The starting design was a helical minibinder of 92 residues, set against a glutaredoxin domain-containing protein from an Elusimicrobiota bacterium. All structures and binding outcomes described here were predicted computationally, not measured.

Target sequence: MVKKVKVYALSTCGWCRKTTEWLKKNNIRAEVIYTDRIEDPAEKEKLSAEARAKAGRLTFPTVVICDASDECVITGYDPAEMERKLLK

Starting binder sequence: SERAKEIISDLVEYLAKVIDEEDVSQFLRLAQNYLDGDDDNLSASDIIDLIEQQIANYEQVANDPGEPPEERKIDAKTAKVFRAYLKKLKAS

In silico complex, binder last:
């Protein structure tokens, strides 16, 4: 079963970099959305609000894992939870 | 509240003296924007949430035996600083 992974991130965030590096090391493809790099204000607000809604608070990174009809959200740098959800 | 702003300001001032690290620079920027009133979408609750996430991130590293011991030790200390200020904020 193929899981889709999306990461809401900031380009200046070290915890975001640690998270994307973990995903790469484990050969997990992810769509990484750097909300601080979005130049269109409306699109930036839309995706920033989406990230906050998924996480339930203001936080980065926010990792969203979609598995068929299920959705799991991991907030912050959490390799233990990413391992549990993506490698097991 | 004015109490929350004072506590956040003290934290920002402390961290700015000791940190040029990417992880806290982002927090410092957002917290300073809140203190300055530069972003109407930032609340004290948002800054508290950011502090809570910083604690969780640093403790994740500090509690991971696969991480370098020196990094684990530094991150444990950093988490404790954030925890001390969080305690003040929740008491205010």
């Amino acid at each position: 079963m193929v899981k889709k992974v999306k990461v809401y991130a900031l380009s200046t965030c070290g915890w975001c970099r640690k998270t994307t590096e973990w995903l790469k090391k484990n050969n997990i493809r992810a769509e990484v959305i750097y909300t601080d790099r979005i130049e269109d204000p409306a699109e930036k607000e839309k995706l920033s609000a989406e990230a906050r809604a998924k996480a339930g608070r203001l936080t980065f990174p926010t990792v969203v894992i979609c598995d068929a009809s299920d959705e799991c959200v991991i907030t912050g740098y959490d390799p233990a939870e990413m391992e549990r959800k993506l490698l097991k | 509240s004015e109490r929350a702003k004072e506590i956040i300001s003290d934290l920002v001032e402390y961290l700015a003296k000791v940190i040029d690290e990417e992880d806290v620079s982002q927090f410092l920027r957002l917290a300073q924007n809140y203190l300055d009133g530069d972003d109407d979408n930032l609340s004290a609750s948002d800054i508290i949430d950011l502090i809570e996430q910083q604690i969780a991130n640093y403790e994740q590293v500090a509690n991971d035996p696969g991480e370098p011991p020196e990094e684990r030790k530094i991150d444990a200390k950093t988490a404790k600083v954030f925890r001390a200020y969080l305690k003040k904020l929740k008491a205010s």

The binder laid its third helix across several target loops. At one end, binder D46 and E52 formed salt bridges with target R52 and R57, while binder L50 rested on target L58. In the middle, binder Q53 hydrogen-bonded to target T59 and T75. Farther along, binder Q54, N57, Y58 and V61 gathered around target W15, and binder Q60 lay against target Y77 and P79.

From the second helix, binder E22 paired with target R17, binder D23 met the backbone of target G14 and W15, and binder Q26 touched target L10. From the fourth, binder E71 paired with target K18.

Each round altered the baseline, meaning the best design up to that point. Edits always refer to binder positions.

## Round 1: N57W

Carrying N57W, the binder was predicted to bind far worse than the baseline. Binder N57, in the third helix, had leaned on target W15 and hydrogen-bonded to the backbone of target Y77. The tryptophan made no lasting contact with the target, and the binder settled in a different pose. The large indole probably could not fit where the small amide had been.

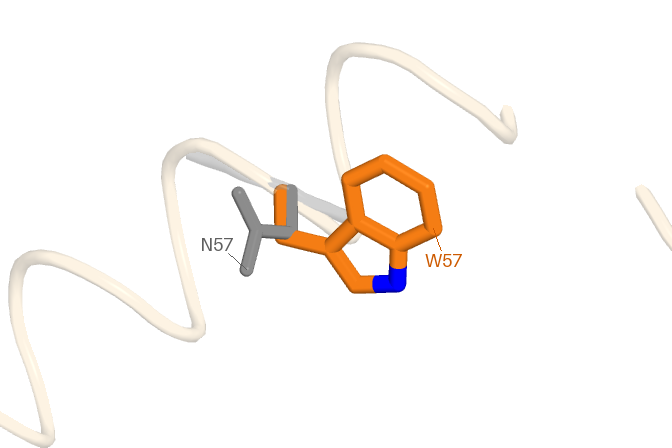
N57W, with the old binder laid onto the new pose, the old side chain in gray and the new in orange; target residues, blue in these close-ups, are too distant to be drawn here. These views use one predicted model apiece and draw its polar contacts as dashes; a bond that most other predictions lack is treated as absent in the text.

## Round 2: Q54E

Variant Q54E was classed by the prediction as affinity-enhancing. Glutamine and glutamate at this third-helix position both hydrogen-bonded to target W15, so the contacts alone did not explain the gain. The two are nearly identical in shape, but a charged carboxylate may be the better acceptor for an indole NH. Q54E entered the baseline.

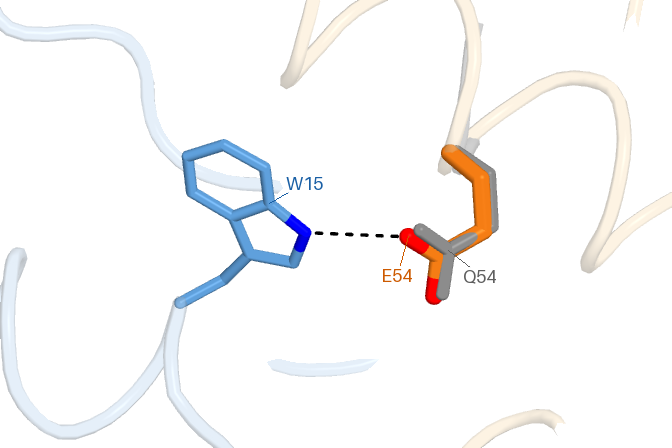
Q54E beside target W15.

## Round 3: N57M

With N57M, the binder was expected to hold the target less avidly. Methionine lay against target W15, G76 and Y77, but its side chain could not reproduce the asparagine's hydrogen bond to the Y77 backbone. Binder Q60 took up a bond to that backbone and left target P79, while binder Q53 lost its bond to target T75 and its contact with G76. The added nonpolar contact apparently did not repay these losses, and the edit was set aside.

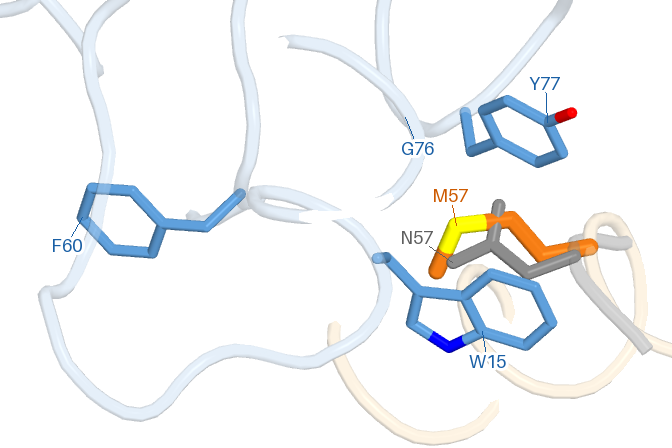
N57M among target W15, F60, G76 and Y77.

## Round 4: N57S

The N57S variant, set against the baseline, was a much weaker binder in the model. It could not be placed reliably on the target, so its contacts could not be read. Serine is polar like asparagine, but may have been too short to reach both target W15 and the backbone of target Y77. Binder N57 stayed.

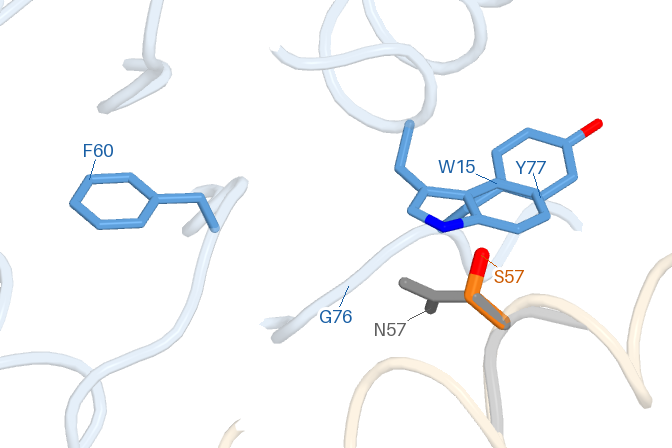
N57S laid onto the earlier design's pose, with target W15, F60, G76 and Y77.

## Round 5: Q53N

Carrying Q53N, the binder fell far below the baseline in predicted binding. From the middle of the third helix, binder Q53 had hydrogen-bonded to target R57, T59 and T75 and touched G76. Asparagine kept target T59 and found the backbone of target F60, but gave up the rest. Because the amide group was unchanged, the loss suggested that the glutamine's extra methylene was needed to span these partners.

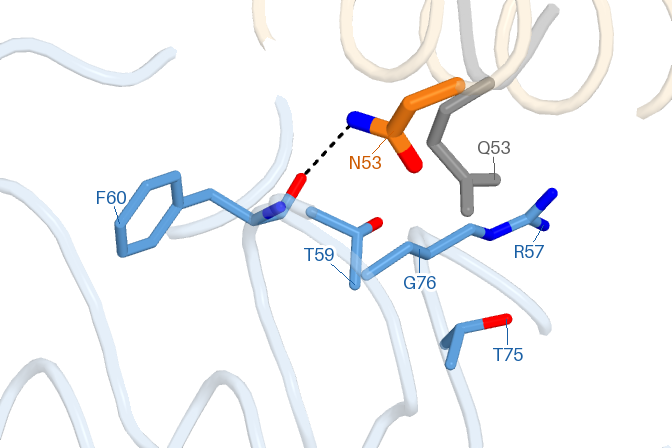
Q53N with target R57, T59, F60, T75 and G76.

## Round 6: E71D

Variant E71D was predicted to lower affinity sharply. Binder E71 had reached from the fourth helix to form a salt bridge with target K18, and with aspartate the model found no dependable arrangement of the complex. A shorter side chain might fall short of the lysine, although without a pose the cause of so large a loss remained uncertain. The glutamate was retained.

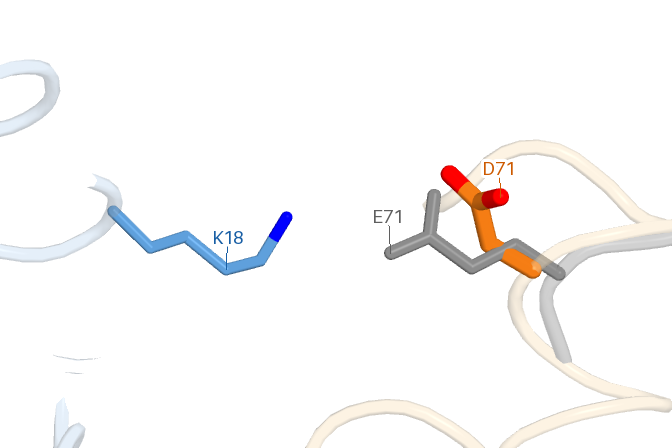
E71D laid onto the earlier design's pose, with target K18.

## Round 7: E54P+N57D+E67R

With E54P+N57D+E67R, the binder was expected to bind much less avidly. No trustworthy pose emerged, and each edit carried a plausible cost. Proline removed binder E54's bond to target W15 and could distort the third helix. Aspartate lacked the amide NH with which binder N57 could donate to the backbone of target Y77. Arginine put a positive charge in a loop where binder E67 had grazed target K18 and Y77. The blame could not be apportioned, and none was kept.

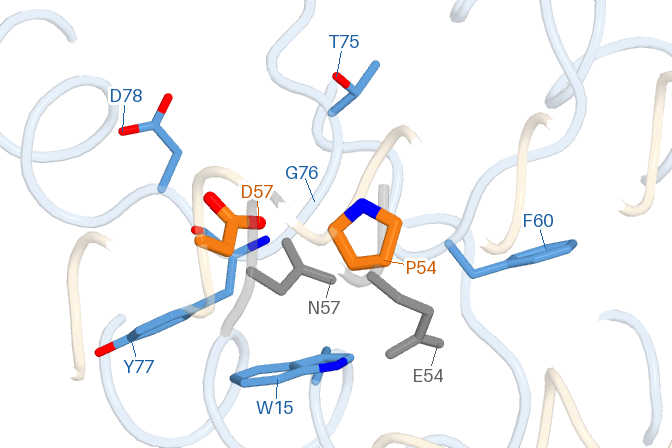
N57D and E54P laid onto the earlier design's pose, with target W15, F60, T75, G76, Y77 and D78.

## Round 8: V61Y

Set against the baseline, the V61Y variant was computed to be a far weaker binder. Binder V61, late in the third helix, had nestled against both target W15 and Y77, whereas tyrosine touched only W15. The salt bridge from binder E71 to target K18 also disappeared, as did a hydrogen bond from binder R29 to target T12. A compact side chain seemed to suit the space beside the target's aromatic rings better than another ring did.

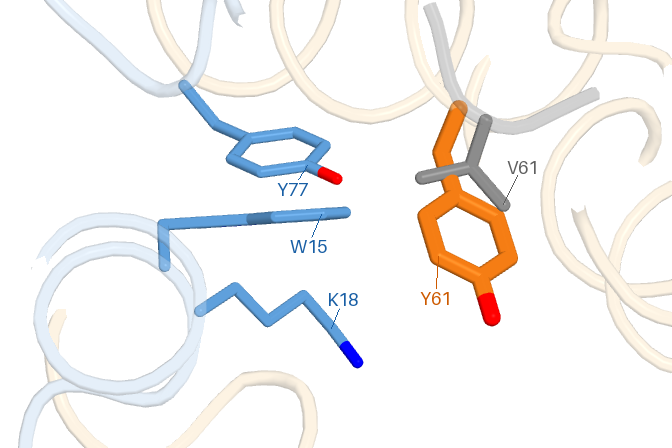
V61Y with target W15, K18 and Y77.

## Round 9: L50Y

Carrying L50Y, the binder was predicted to bind about as well as the baseline. Tyrosine preserved the third-helix leucine's contact with target L58 and extended it to T59. Binder L30 also came against target L58, while binder R29 lost its bond to target T12. This site evidently had room for a ring, but the additional contact brought no net benefit, so L50 remained.

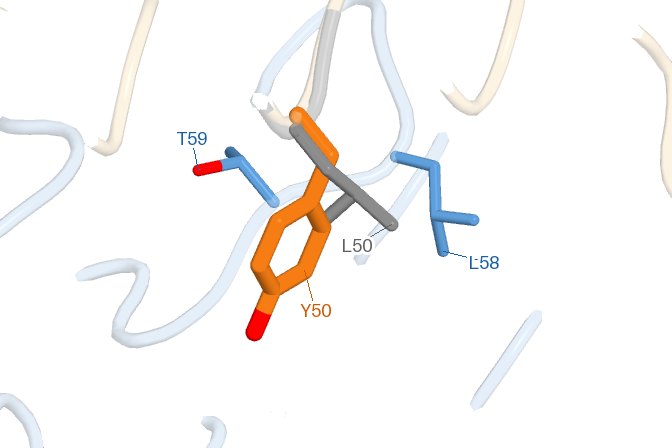
L50Y with target L58 and T59.

## Round 10: N41S+L50Q+Y58N

Variant N41S+L50Q+Y58N was modelled as strongly affinity-lowering. In a binder loop, S41 made a backbone hydrogen bond to target R52, which the asparagine had only brushed. Binder Q50 left target L58 for T59 and the backbone of F60, and binder N58 still touched target W15, as the tyrosine had.

New polar contacts appeared elsewhere, including salt bridges from binder D39 and E52 to target K44 and R57, but binder D46 also came away from target L58. Uncovering that leucine may have been costly, although no edit was tested alone. All were discarded.

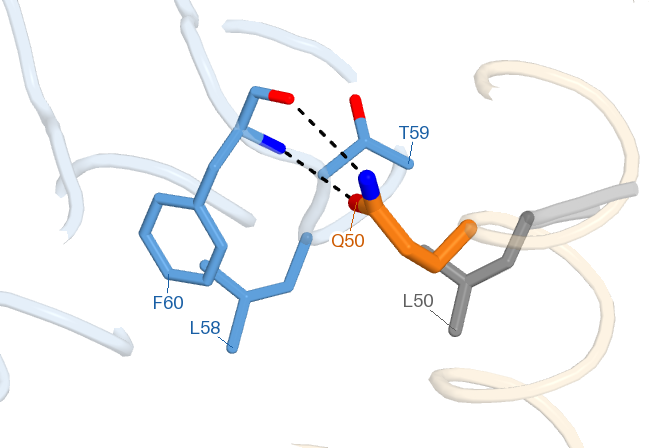
L50Q with target L58, T59 and F60.

## Round 11: Q60I

With Q60I, the binder was expected to hold the target more avidly. Near the end of the third helix, glutamine had rested on target Y77 and P79; isoleucine rested on D78 and P79. A branched hydrocarbon plausibly suited the nonpolar proline ring better than an amide did. The gain came despite loss of the salt bridge between binder E71 and target K18, which suggested that the result in round 6 involved more than that bridge. Q60I joined Q54E in the baseline.

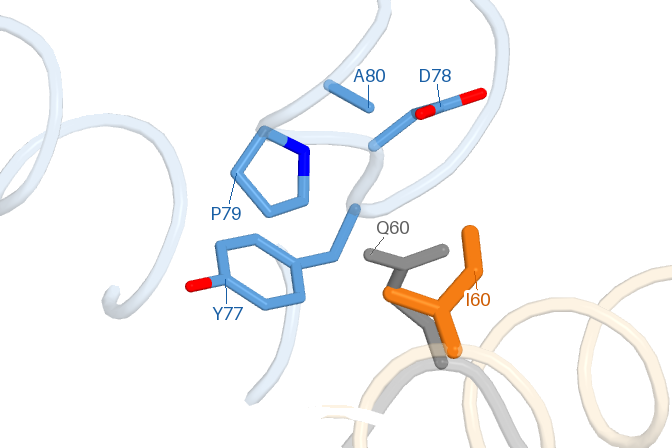
Q60I with target Y77, D78, P79 and A80.

## Round 12: A56K+N57M+Y58N

The A56K+N57M+Y58N variant, compared with the baseline, was a stronger binder in the prediction. All these positions lay in the third helix. Binder A56 had made no persistent contact, but lysine formed a salt bridge with target D78 and a hydrogen bond to the backbone of target T75. Binder M57 again traded a backbone bond for packing across target W15, G76 and Y77, and binder N58 stayed against target W15.

Nearby, binder E52 paired with target R57. Binder Q53 exchanged its packing on target T75 and G76 for packing on target R57 and a bond to the T75 backbone. The lysine was an attractive explanation, since N57M alone had hurt an earlier baseline, but the credit belonged to the combination, which was carried forward whole.

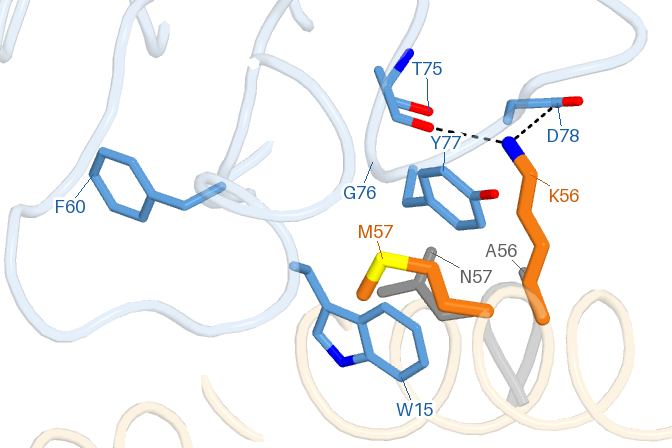
N57M and A56K with target W15, F60, T75, G76, Y77 and D78.

## Round 13: K56N

Carrying K56N, the binder was predicted to bind far worse than the baseline. Asparagine, shorter and uncharged, kept neither of the lysine's links to target D78 and T75. Binder Q53 also lost its bonds to target T75, and binder E52 its salt bridge to target R57. The lysine therefore appeared to steady its neighbors as well as supply contacts of its own, and it was retained.

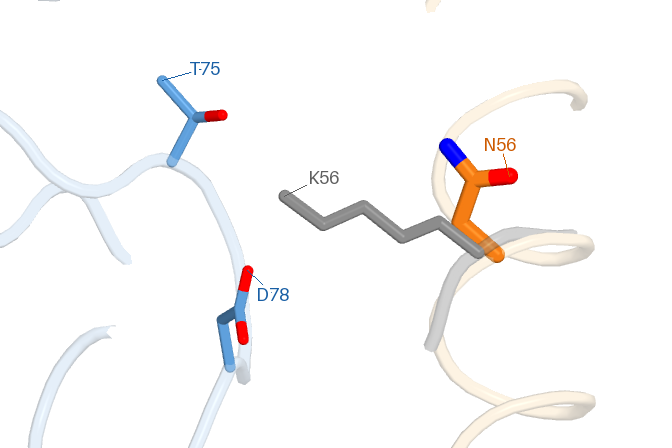
K56N with target T75 and D78.

## Round 14: Q53D

Variant Q53D was classed as affinity-lowering by the model. Aspartate kept a hydrogen bond to target T59 and formed a salt bridge with target R57, but lost the glutamine's bonds to target T75. Binder E52 meanwhile lost its own bridge to that arginine. As in round 5, a shorter side chain seemed unable to span the site. The charge pairing may have softened the loss, but Q53 stayed.

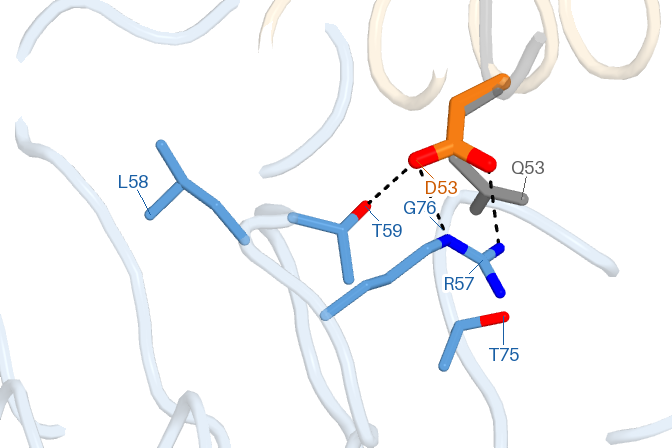
Q53D with target R57, L58, T59, T75 and G76.

## Round 15: M57F

With M57F, the binder was expected to bind far less avidly. Phenylalanine touched target W15, G76 and Y77 just as methionine had, so the visible changes lay elsewhere. Binder E52 lost its bridge to target R57, and binder Q53 gave up packing on that arginine and its bond to the target T75 backbone, bonding to the backbone of target L58 instead. The rigid ring may have nudged the helix out of place, consistent with the poor fit of tryptophan in round 1. Methionine was kept.

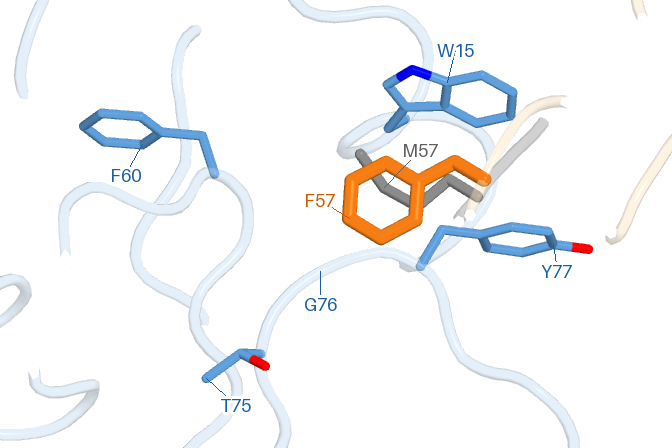
M57F with target W15, F60, T75, G76 and Y77.

## Round 16: Q26R

The Q26R variant was a much weaker predicted binder than the baseline. In the second helix, binder Q26 had touched target L10 and C13 and hydrogen-bonded to T12. Arginine kept target C13 but otherwise turned to target F60, contacting it and bonding to its backbone. Binder R29 gained a salt bridge to target D36, while binder N41, D46 and E52 lost contacts with target R52, L58 and R57, respectively. The longer, charged side chain probably disturbed the seating of the binder, and it was not adopted.

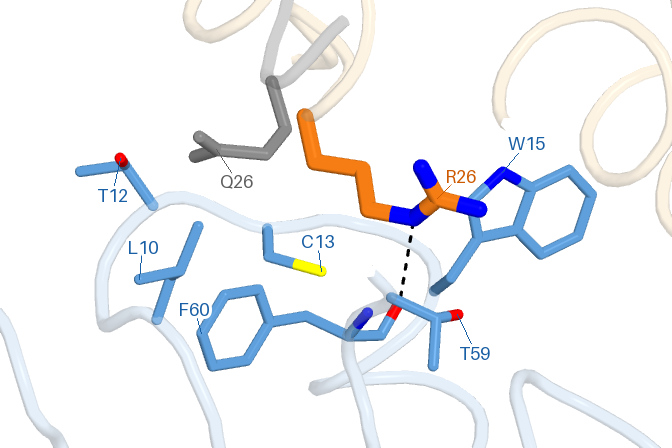
Q26R with target L10, T12, C13, W15, T59 and F60.

## Round 17: D40P

Carrying D40P, the binder was modelled as binding much like the baseline. Neither aspartate nor proline at this loop position kept in touch with the target, and the only new contact was between binder R29 and target T12. The loop apparently tolerated proline without profiting from it, and the baseline stood.

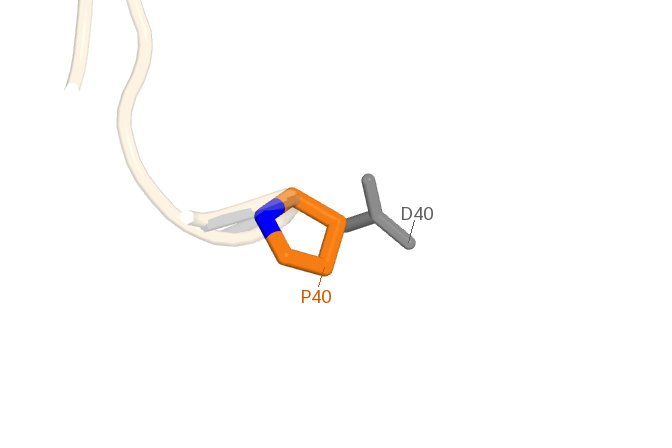
D40P, with no target residue near enough to be drawn.

## The resulting design

The best design was that of round 12, carrying Q54E+A56K+N57M+Y58N+Q60I, all in the third helix. It was predicted to bind far better than the start, with a confidently modelled interface.

Final binder sequence: SERAKEIISDLVEYLAKVIDEEDVSQFLRLAQNYLDGDDDNLSASDIIDLIEQEIKMNEIVANDPGEPPEERKIDAKTAKVFRAYLKKLKAS

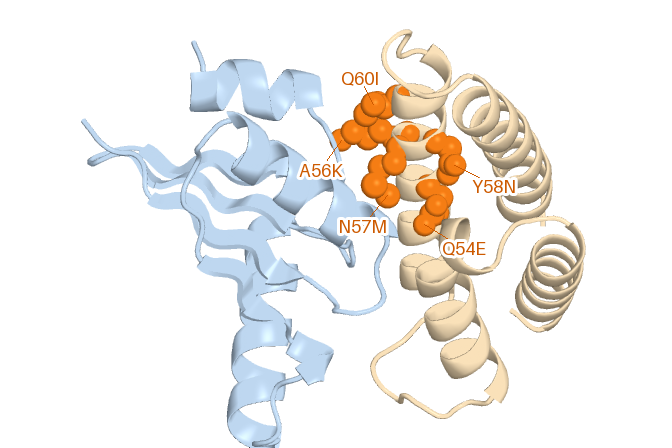
The whole final complex, with the target in pale blue, the binder in pale orange and the side chains that differ from the start as orange spheres.

The predictions favored a helix anchored by long polar side chains: glutamine at binder position 53 to span target R57, T59 and T75, glutamate at 54 for target W15, and lysine at 56 for target D78 and the T75 backbone. Beside these, they favored moderately sized nonpolar residues, with isoleucine at binder 60 against target P79 and valine at 61 against target W15 and Y77. Binder position 57 accepted asparagine or, in the final combination, methionine. Position 50 took leucine or tyrosine to cover target L58.

Around this core, the favored design kept binder Q26 against target L10, T12 and C13, and acidic residues facing the target's basic ones: binder E22 with target R17, binder D46 with target R52, binder E52 with target R57, and binder E67 and E71 with target K18. Of these acids, only E71 was tested alone.

The predictions disfavored shorter side chains at binder positions 53, 56 and 71, serine at 57, aromatic rings at 57 or 61, and arginine at 26. Across the rounds, a new contact was seldom enough to improve predicted binding when it displaced the network around target R57 and T75.